The target was an anti-sigma factor antagonist from an unclassified member of the Acidobacteriota, possibly just one domain of that protein. The binder was a 78-residue minibinder.

Target sequence: MSLDIKSREERGVTVVVPRGRLTLDYGSRLHDEVKRVVEGGARRVLIDLSAVDYVDSHGLGQMVACQTTLRRHEGQLRFAGLNEKVHRLMEMTSIPRILQFDSDLPTGLSKLAGTA

Starting binder: DILYYAEELSKEPNLSEKEIKEALGIALNYKVGLIDPEQYGGEEYKKFSEEEKKEIKRVADEVFDRAADKLIKLLDNQ

The predicted pose of the binder on its target:
Amino acid sequence: MSLDIKSREERGVTVVVPRGRLTLDYGSRLHDEVKRVVEGGARRVLIDLSAVDYVDSHGLGQMVACQTTLRRHEGQLRFAGLNEKVHRLMEMTSIPRILQFDSDLPTGLSKLAGTA
Amino acid sequence: DILYYAEELSKEPNLSEKEIKEALGIALNYKVGLIDPEQYGGEEYKKFSEEEKKEIKRVADEVFDRAADKLIKLLDNQ
């Protein structure tokens, strides 16, 4: 039970890759990484959730916090790579009203890379 | 209780970003707890009657919708 977060650059997009569980036990580590890359100049951020196998309400709150950080800096944030359980949780909680999800990483990456 | 606190908070006309996120967080906690009580809910969630669960869902959905609308408006205004 761990959370590891790595970031990379691809076509002008900062791809943030959490691995493991987005839960209360790991505090604000996802949001902290997003703040770090935004402080470094990132304005187009994609969070790849494909290695995330569990999200609780605290993890959802972190995702919302990431959105507010990007919007405050006039950036863009998208999410991709949901497994079936996490996808259903997102839809049942109505979180897509606030957050932008794509069906897969290439789609999200293309939408962010295609903007000026 | 904490959900009714969030309900009253979500109705306030002039919420800070922090207060909006607080209401969202409380609403999300209840919504997630009703979806999967074994993972997210305590023994109290397992003991709620179907009528109580229906009322909790109604209030949590309303709180989420109000707070989400306020957050979207706040973010659109920069």
């Amino acid at each position: 039970m761990s959370l590891d977060i790595k970031s990379r650059e691809e076509r002008g997009v900062t791809v943030v890759v959490p691995r493991g569980r987005l839960t209360l036990d790991y505090g604000s580590r996802l949001h902290d990484e997003v703040k770090r890359v935004v402080e470094g100049g990132a304005r187009r951020v994609l969070i790849d959730l494909s290695a995330v196998d569990y999200v609780d309400s605290h993890g959802l709150g972190q995702m919302v916090a990431c959105q507010t950080t990007l919007r405050r800096h006039e950036g863009q944030l998208r999410f991709a790579g949901l497994n079936e359980k996490v996808h259903r949780l997102m839809e049942m909680t109505s979180i897509p009203r606030i957050l932008q999800f794509d069906s897969d990483l290439p789609t999200g990456l293309s939408k962010l890379a295609g903007t000026a | 209780d904490i959900l009714y606190y969030a309900e009253e908070l979500s109705k306030e006309p002039n919420l800070s970003e922090k207060e909006i996120k607080e209401a969202l967080g409380i609403a999300l906690n209840y919504k997630v707890g009703l979806i999967d009580p074994e993972q997210y809910g305590g023994e109290e969630y397992k003991k709620f009657s179907e009528e109580e669960k229906k009322e909790i869902k109604r209030v949590a959905d309303e709180v989420f919708d109000r707070a989400a609308d306020k957050l979207i408006k706040l973010l659109d205004n920069q």

The site on the target included a helix running from Ser57 to Arg72, the loop leading into it, and a largely helical stretch from Val86 to Leu99. The binder faced it mainly with helices 2 and 4 and the loop after helix 2. All structures and binding effects here were computed, and would need to be confirmed by experiment.

## Mutant 1: positions 29 and 39

Swapping asparagine 29 to phenylalanine and glutamine 39 to arginine gave a large predicted gain. On helix 2, Asn29 had hydrogen bonded to target Ser57, whereas Phe29 lay against target Asp56, Ser57 and Leu60. In the loop, Gln39 had rested on target Tyr54, while Arg39 hydrogen bonded to the backbone of target Val52 and paired its own backbone with that of target Val55.

The binder shifted, bringing its Lys21 and Leu24 onto target Val64 and its Lys31 off target Thr93. Neither swap could be credited alone, and both were carried into the current lead.

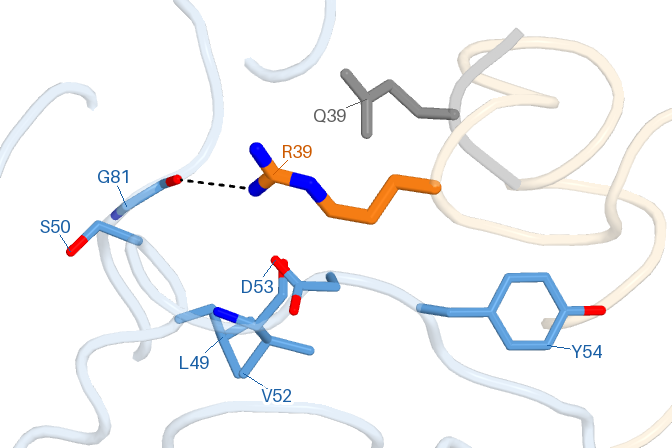
Glutamine 39 (gray, old binder laid onto the new pose) to arginine (orange), with target residues including Val52, Asp53 and Tyr54 in blue. Dashes in these pictures mark polar contacts in a single prediction; the discussion ignores those that don't recur across predictions.

## Mutant 2: position 64

Phenylalanine 64 to histidine was predicted to impair binding severely. From helix 4, Phe64 had covered target Ser94, Ile95 and Ile98. His64 hydrogen bonded to the serine but left both isoleucines, suggesting that a polar bond was poor compensation for hydrophobic contact.

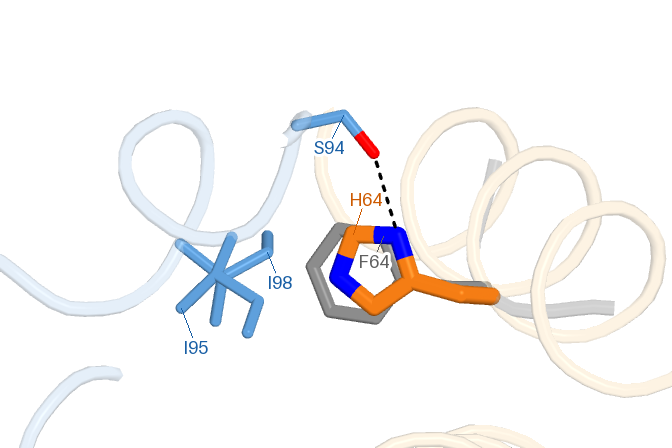
Phenylalanine 64 to histidine, beside target Ser94, Ile95 and Ile98.

## Mutant 3: positions 32 and 69

With valine 32 to isoleucine and aspartate 69 to arginine, the binder was far less likely to bind, by the model. Val32 had touched target Met90, and Asp69 had formed a salt bridge with target Arg97. The mutant could not be placed reliably. Facing one arginine with another plausibly caused repulsion, though the isoleucine may also have contributed.

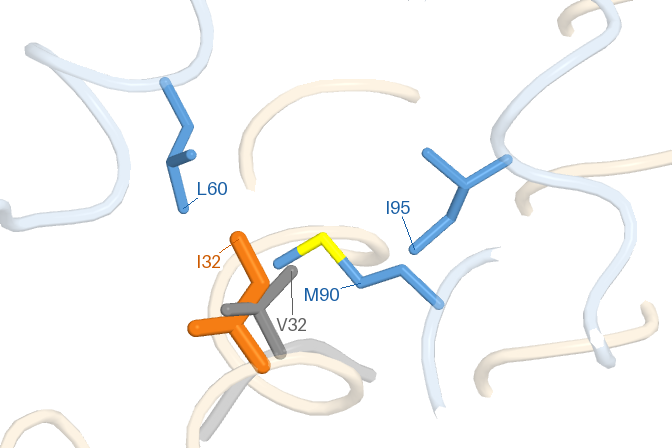
Valine 32 to isoleucine, overlaid on the earlier pose near target Leu60, Met90 and Ile95.

## Mutant 4: positions 35 and 39

Isoleucine 35 to tyrosine, together with arginine 39 to methionine, brought a large predicted loss. Ile35 had sat against target Val86, Leu89 and Met90, and no dependable binding arrangement emerged after the swaps. Tyrosine may have crowded that nonpolar patch, and methionine lacked arginine's hydrogen bond donors for the target loop.

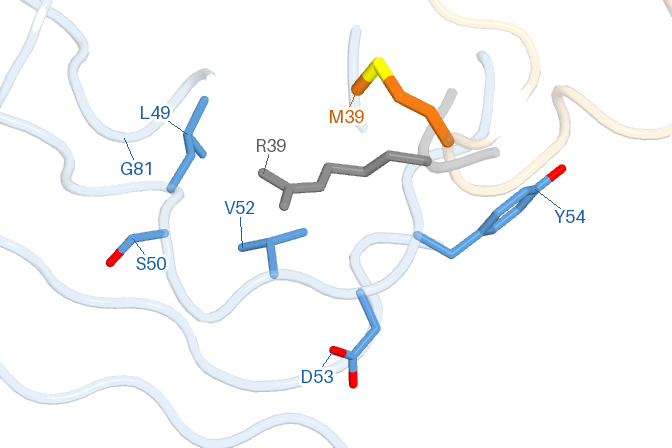
Arginine 39 to methionine, overlaid on the earlier pose by target Val52, Asp53 and Tyr54.

## Mutant 5: position 68

Alanine 68 to serine was expected to hurt badly. The binder's methyl group had rested on target Ile98, and with serine the placement became uncertain. A hydroxyl may have been costly to bury against that hydrocarbon side chain.

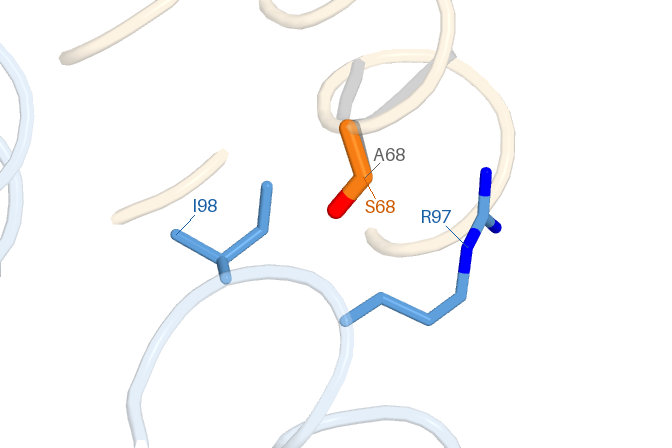
Alanine 68 to serine, overlaid on the earlier pose beside target Arg97 and Ile98.

## Mutant 6: position 41

Glycine 41 to alanine was predicted to diminish binding sharply. This loop glycine had only grazed target Tyr54, so its contacts did not explain why the mutant had no convincing binding geometry. The loop may have needed a backbone conformation that suits glycine.

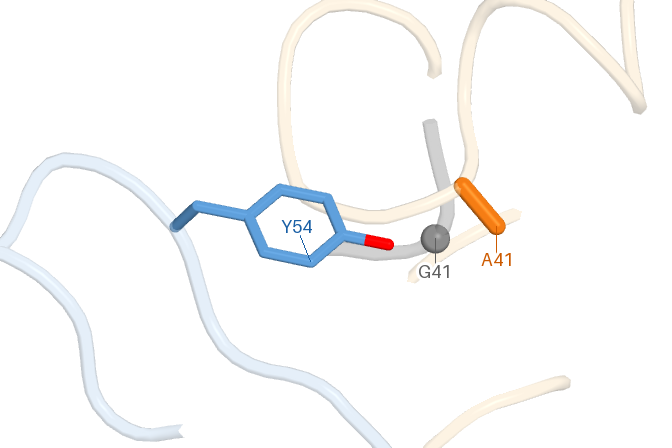
Glycine 41 to alanine, overlaid on the earlier pose near target Tyr54.

## Mutant 7: positions 29 and 74

A large predicted loss followed phenylalanine 29 to leucine and leucine 74 to asparagine. Leu29 only brushed target Ser57, giving up the ring's contacts with Asp56 and Leu60. Asn74 lost even the faint touch Leu74 had made on target Arg72. The binder shifted, its Lys21 leaving target Val64 and Ala65. The missing ring seemed the likelier cause, but was not tested alone.

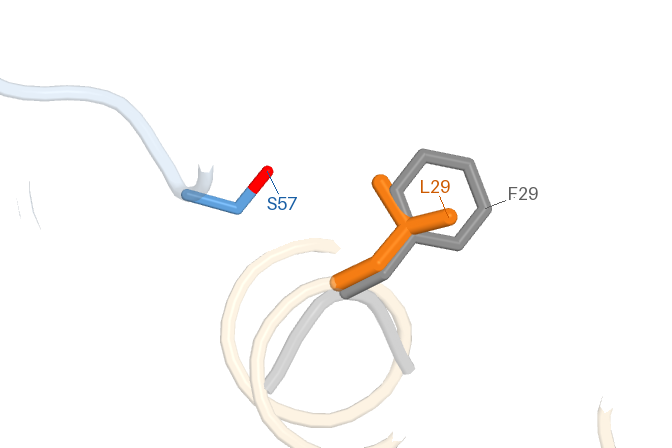
Phenylalanine 29 to leucine near target Ser57, with the old binder laid onto the new pose.

## Mutant 8: position 31

Lysine 31 to methionine made binding much less likely, by the model. Lys31 had leaned on target Ile95, and the mutant found no trustworthy position. Methionine could in principle make a similar contact, so the contacts left this result unexplained.

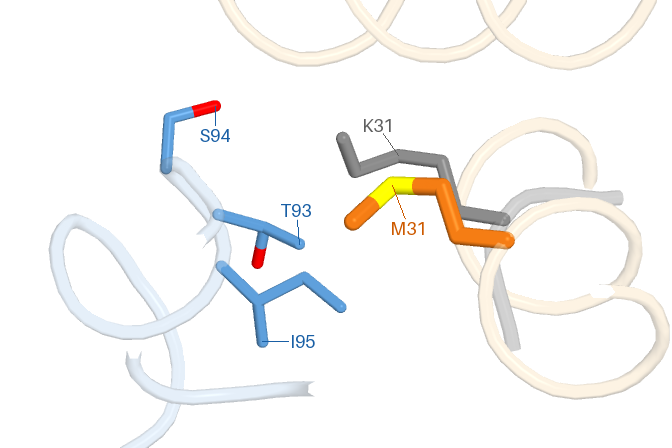
Lysine 31 to methionine, overlaid on the earlier pose by target Thr93, Ser94 and Ile95.

## Mutant 9: position 65

Aspartate 65 to glutamate was predicted to impair binding greatly. Asp65 had combined a hydrogen bond to target Ser94 with a salt bridge to target Arg97. Glutamate kept the charge, yet the complex could not be modelled with confidence. Its extra methylene may have carried the carboxylate past those partners.

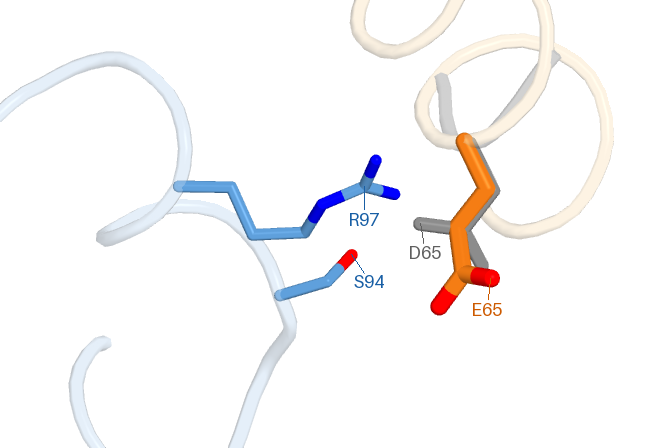
Aspartate 65 to glutamate, overlaid on the earlier pose beside target Ser94 and Arg97.

## Mutant 10: positions 40 and 65

Tyrosine 40 to valine and aspartate 65 to tyrosine were together expected to hurt considerably. Tyr40 had reached from the loop to target Val55 and Leu60, probably too far for valine, and Tyr65 had no negative charge to offer target Arg97. No reliable arrangement was found, and either swap could have been responsible.

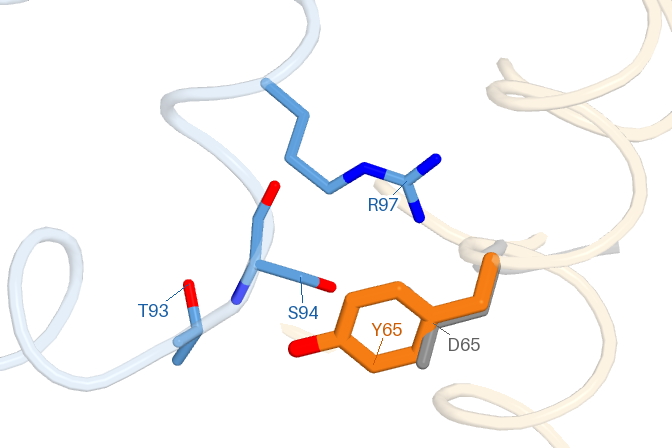
Aspartate 65 to tyrosine, overlaid on the earlier pose near target Thr93, Ser94 and Arg97.

## Mutant 11: position 21

Lysine 21 to histidine was predicted to improve binding. On helix 2, His21 kept lysine's contacts with target Val64 and Ala65, and also lay against target Thr68 and hydrogen bonded to it. A compact ring with polar nitrogens apparently suited this mixed surface, even though binder Leu71 and Leu75 came off that threonine. This mutant became the current lead.

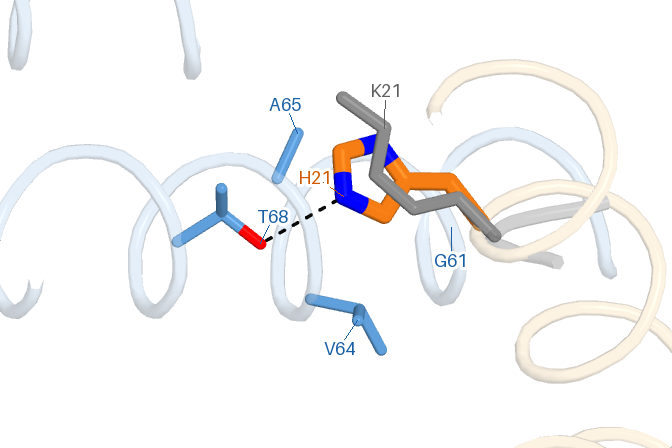
Lysine 21 to histidine, with target Gly61, Val64, Ala65 and Thr68.

## Mutant 12: position 69

Aspartate 69 to asparagine gave a predicted loss. The salt bridge to target Arg97 became a hydrogen bond from a neutral amide. Since the two side chains are similar in size, the charge itself appeared to matter.

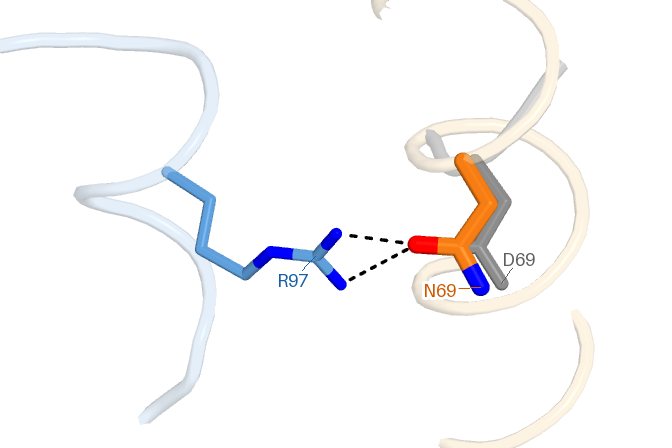
Aspartate 69 to asparagine, facing target Arg97.

## Mutant 13: position 65

Aspartate 65 to histidine was predicted to diminish binding steeply. His65 touched and hydrogen bonded to target Arg97, but the salt bridge and the bond to target Ser94 were gone. The binder moved, drawing its Leu24 off target Val64 and its Leu28 off target Leu99. Along with the glutamate result, this suggested a need for both aspartate's charge and its short reach.

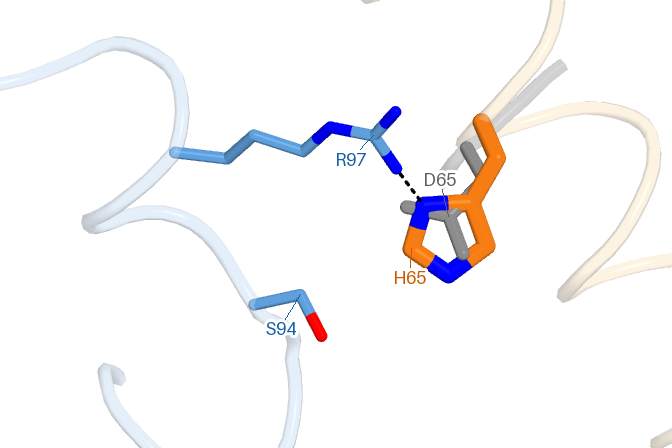
Aspartate 65 to histidine, beside target Ser94 and Arg97.

## Mutant 14: positions 29 and 31

Phenylalanine 29 back to asparagine, paired with lysine 31 to leucine, left the binder far less likely to bind, by the model. Asn29 recovered its hydrogen bond to target Ser57 but lacked the ring's broad contact. Leu31 lost lysine's hold on target Ile95. The binder shifted, and its Leu24, Leu28 and Ile35 left target Val64, Leu99 and Val86, respectively. The two swaps' effects could not be separated.

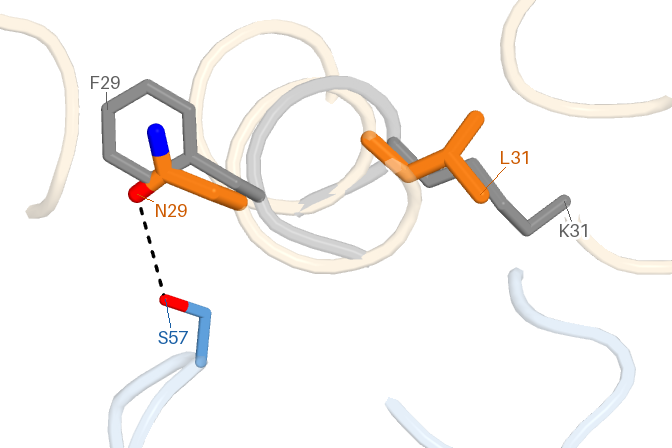
Phenylalanine 29 to asparagine and lysine 31 to leucine near target Ser57, with the old binder laid onto the new pose.

## Mutant 15: position 32

Valine 32 to leucine was predicted to boost binding. Where Val32 had met target Met90, Leu32 settled against target Leu60 and Ile95, and binder Tyr40 also made contact with Leu60. The longer side chain probably filled this hydrophobic space better, outweighing a lost hydrogen bond between binder Gln78 and target Arg72. The swap joined the current lead.

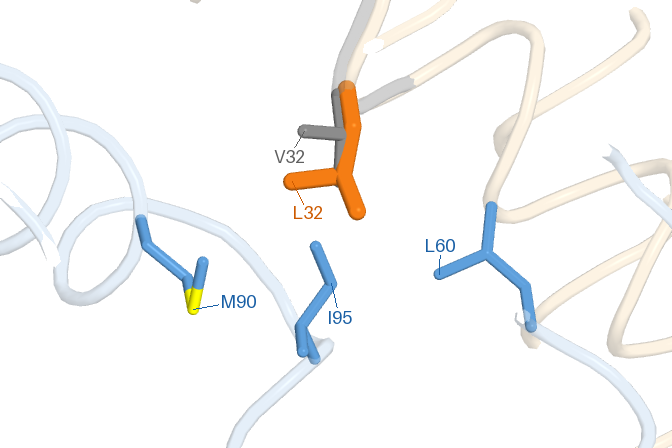
Valine 32 to leucine, among target Leu60, Met90 and Ile95.

## Mutant 16: position 64

Phenylalanine 64 to proline produced a large predicted loss. The aromatic cover over target Ser94, Ile95 and Ile98 was removed, and the binder's position became uncertain. Like histidine, proline offered less hydrophobic surface, and it may also have distorted helix 4.

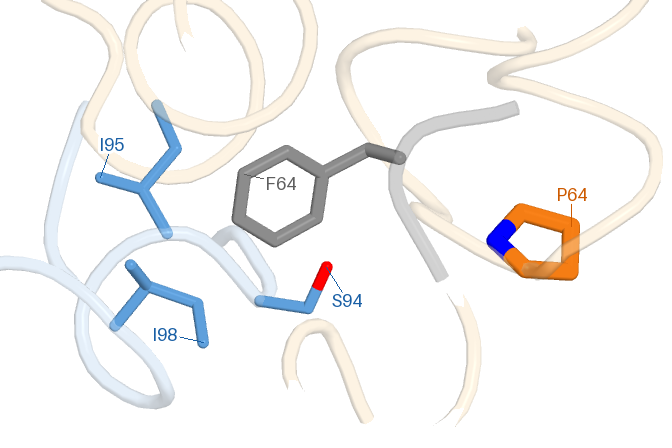
Phenylalanine 64 to proline, overlaid on the earlier pose by target Ser94, Ile95 and Ile98.

## Mutant 17: position 68

Alanine 68 to glutamate was expected to hurt greatly. A large, charged side chain replaced the methyl that had touched target Ile98, and no credible complex resulted, despite target Arg97 being nearby. As with serine, polarity seemed unwelcome here.

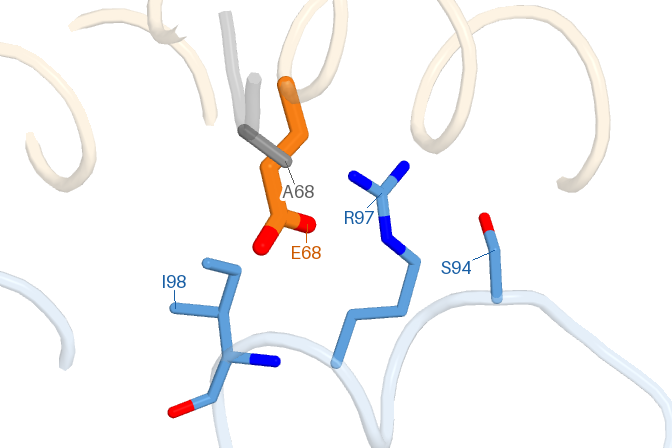
Alanine 68 to glutamate, overlaid on the earlier pose near target Ser94, Arg97 and Ile98.

## Mutant 18: position 71

Leucine 71 to methionine was predicted to impair binding substantially. Leu71 had pressed on target Ile98, whereas Met71 turned to target Val64, and binder Ala68 lost Ile98 as well. Leucine's branched shape may have held this cluster together in a way flexible methionine could not.

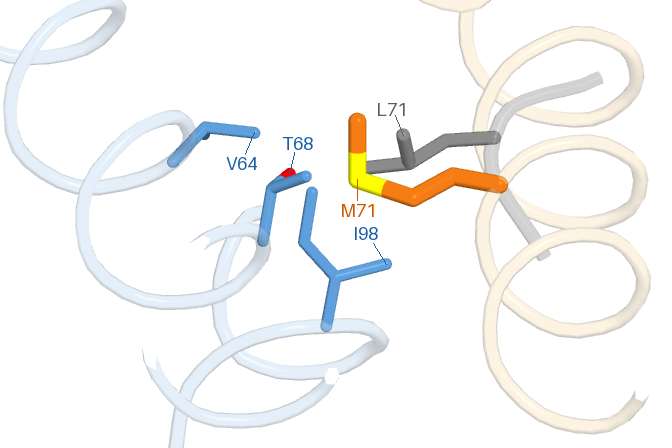
Leucine 71 to methionine, with target Val64, Thr68 and Ile98.

## The resulting design

Mutant 15 was the best overall, carrying His21, Phe29, Leu32 and Arg39. It showed a large predicted gain over the start, and its interface was modelled with confidence.

Final binder: DILYYAEELSKEPNLSEKEIHEALGIALFYKLGLIDPERYGGEEYKKFSEEEKKEIKRVADEVFDRAADKLIKLLDNQ

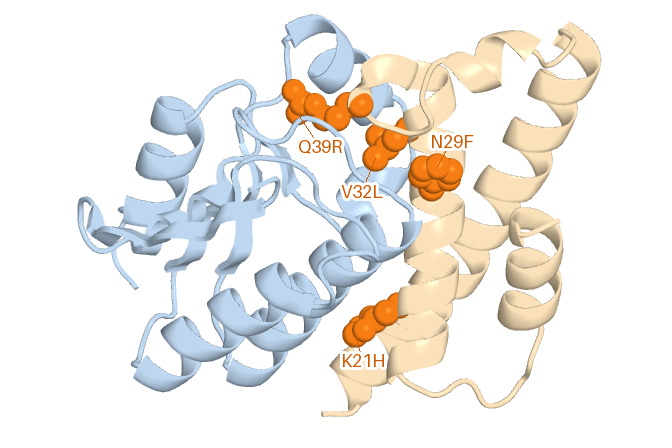
The whole final complex, with the target pale blue, the binder pale orange and side chains that differ from the start as orange spheres.

## What the target wanted

The predictions favored closely fitted hydrophobic side chains. Binder Leu28, Phe29 and Leu32 gathered around target Leu60, with Ile35 against target Val86 and Leu89. Binder Phe64, Ala68, Leu71 and Ile72 surrounded target Ile98, where the preference was for a nonpolar ring at 64, a small nonpolar residue at 68 and leucine at 71.

Around this core, the predictions favored aspartates at binder positions 65 and 69 for target Arg97, and histidine at 21 for target Thr68. Binder Arg39 and Tyr40 met the target loop at Val55, although the swaps at 29, 35, 39 and 40 were only ever tested in pairs.

The changes to avoid, by the model, were polar residues at binder positions 64 and 68, proline at 64, methionine at 71, and loss of negative charge opposite target Arg97. Lengthening binder Asp65 was also disfavored, as was replacing Lys31 or Gly41, whose modest contacts gave little warning of their predicted importance.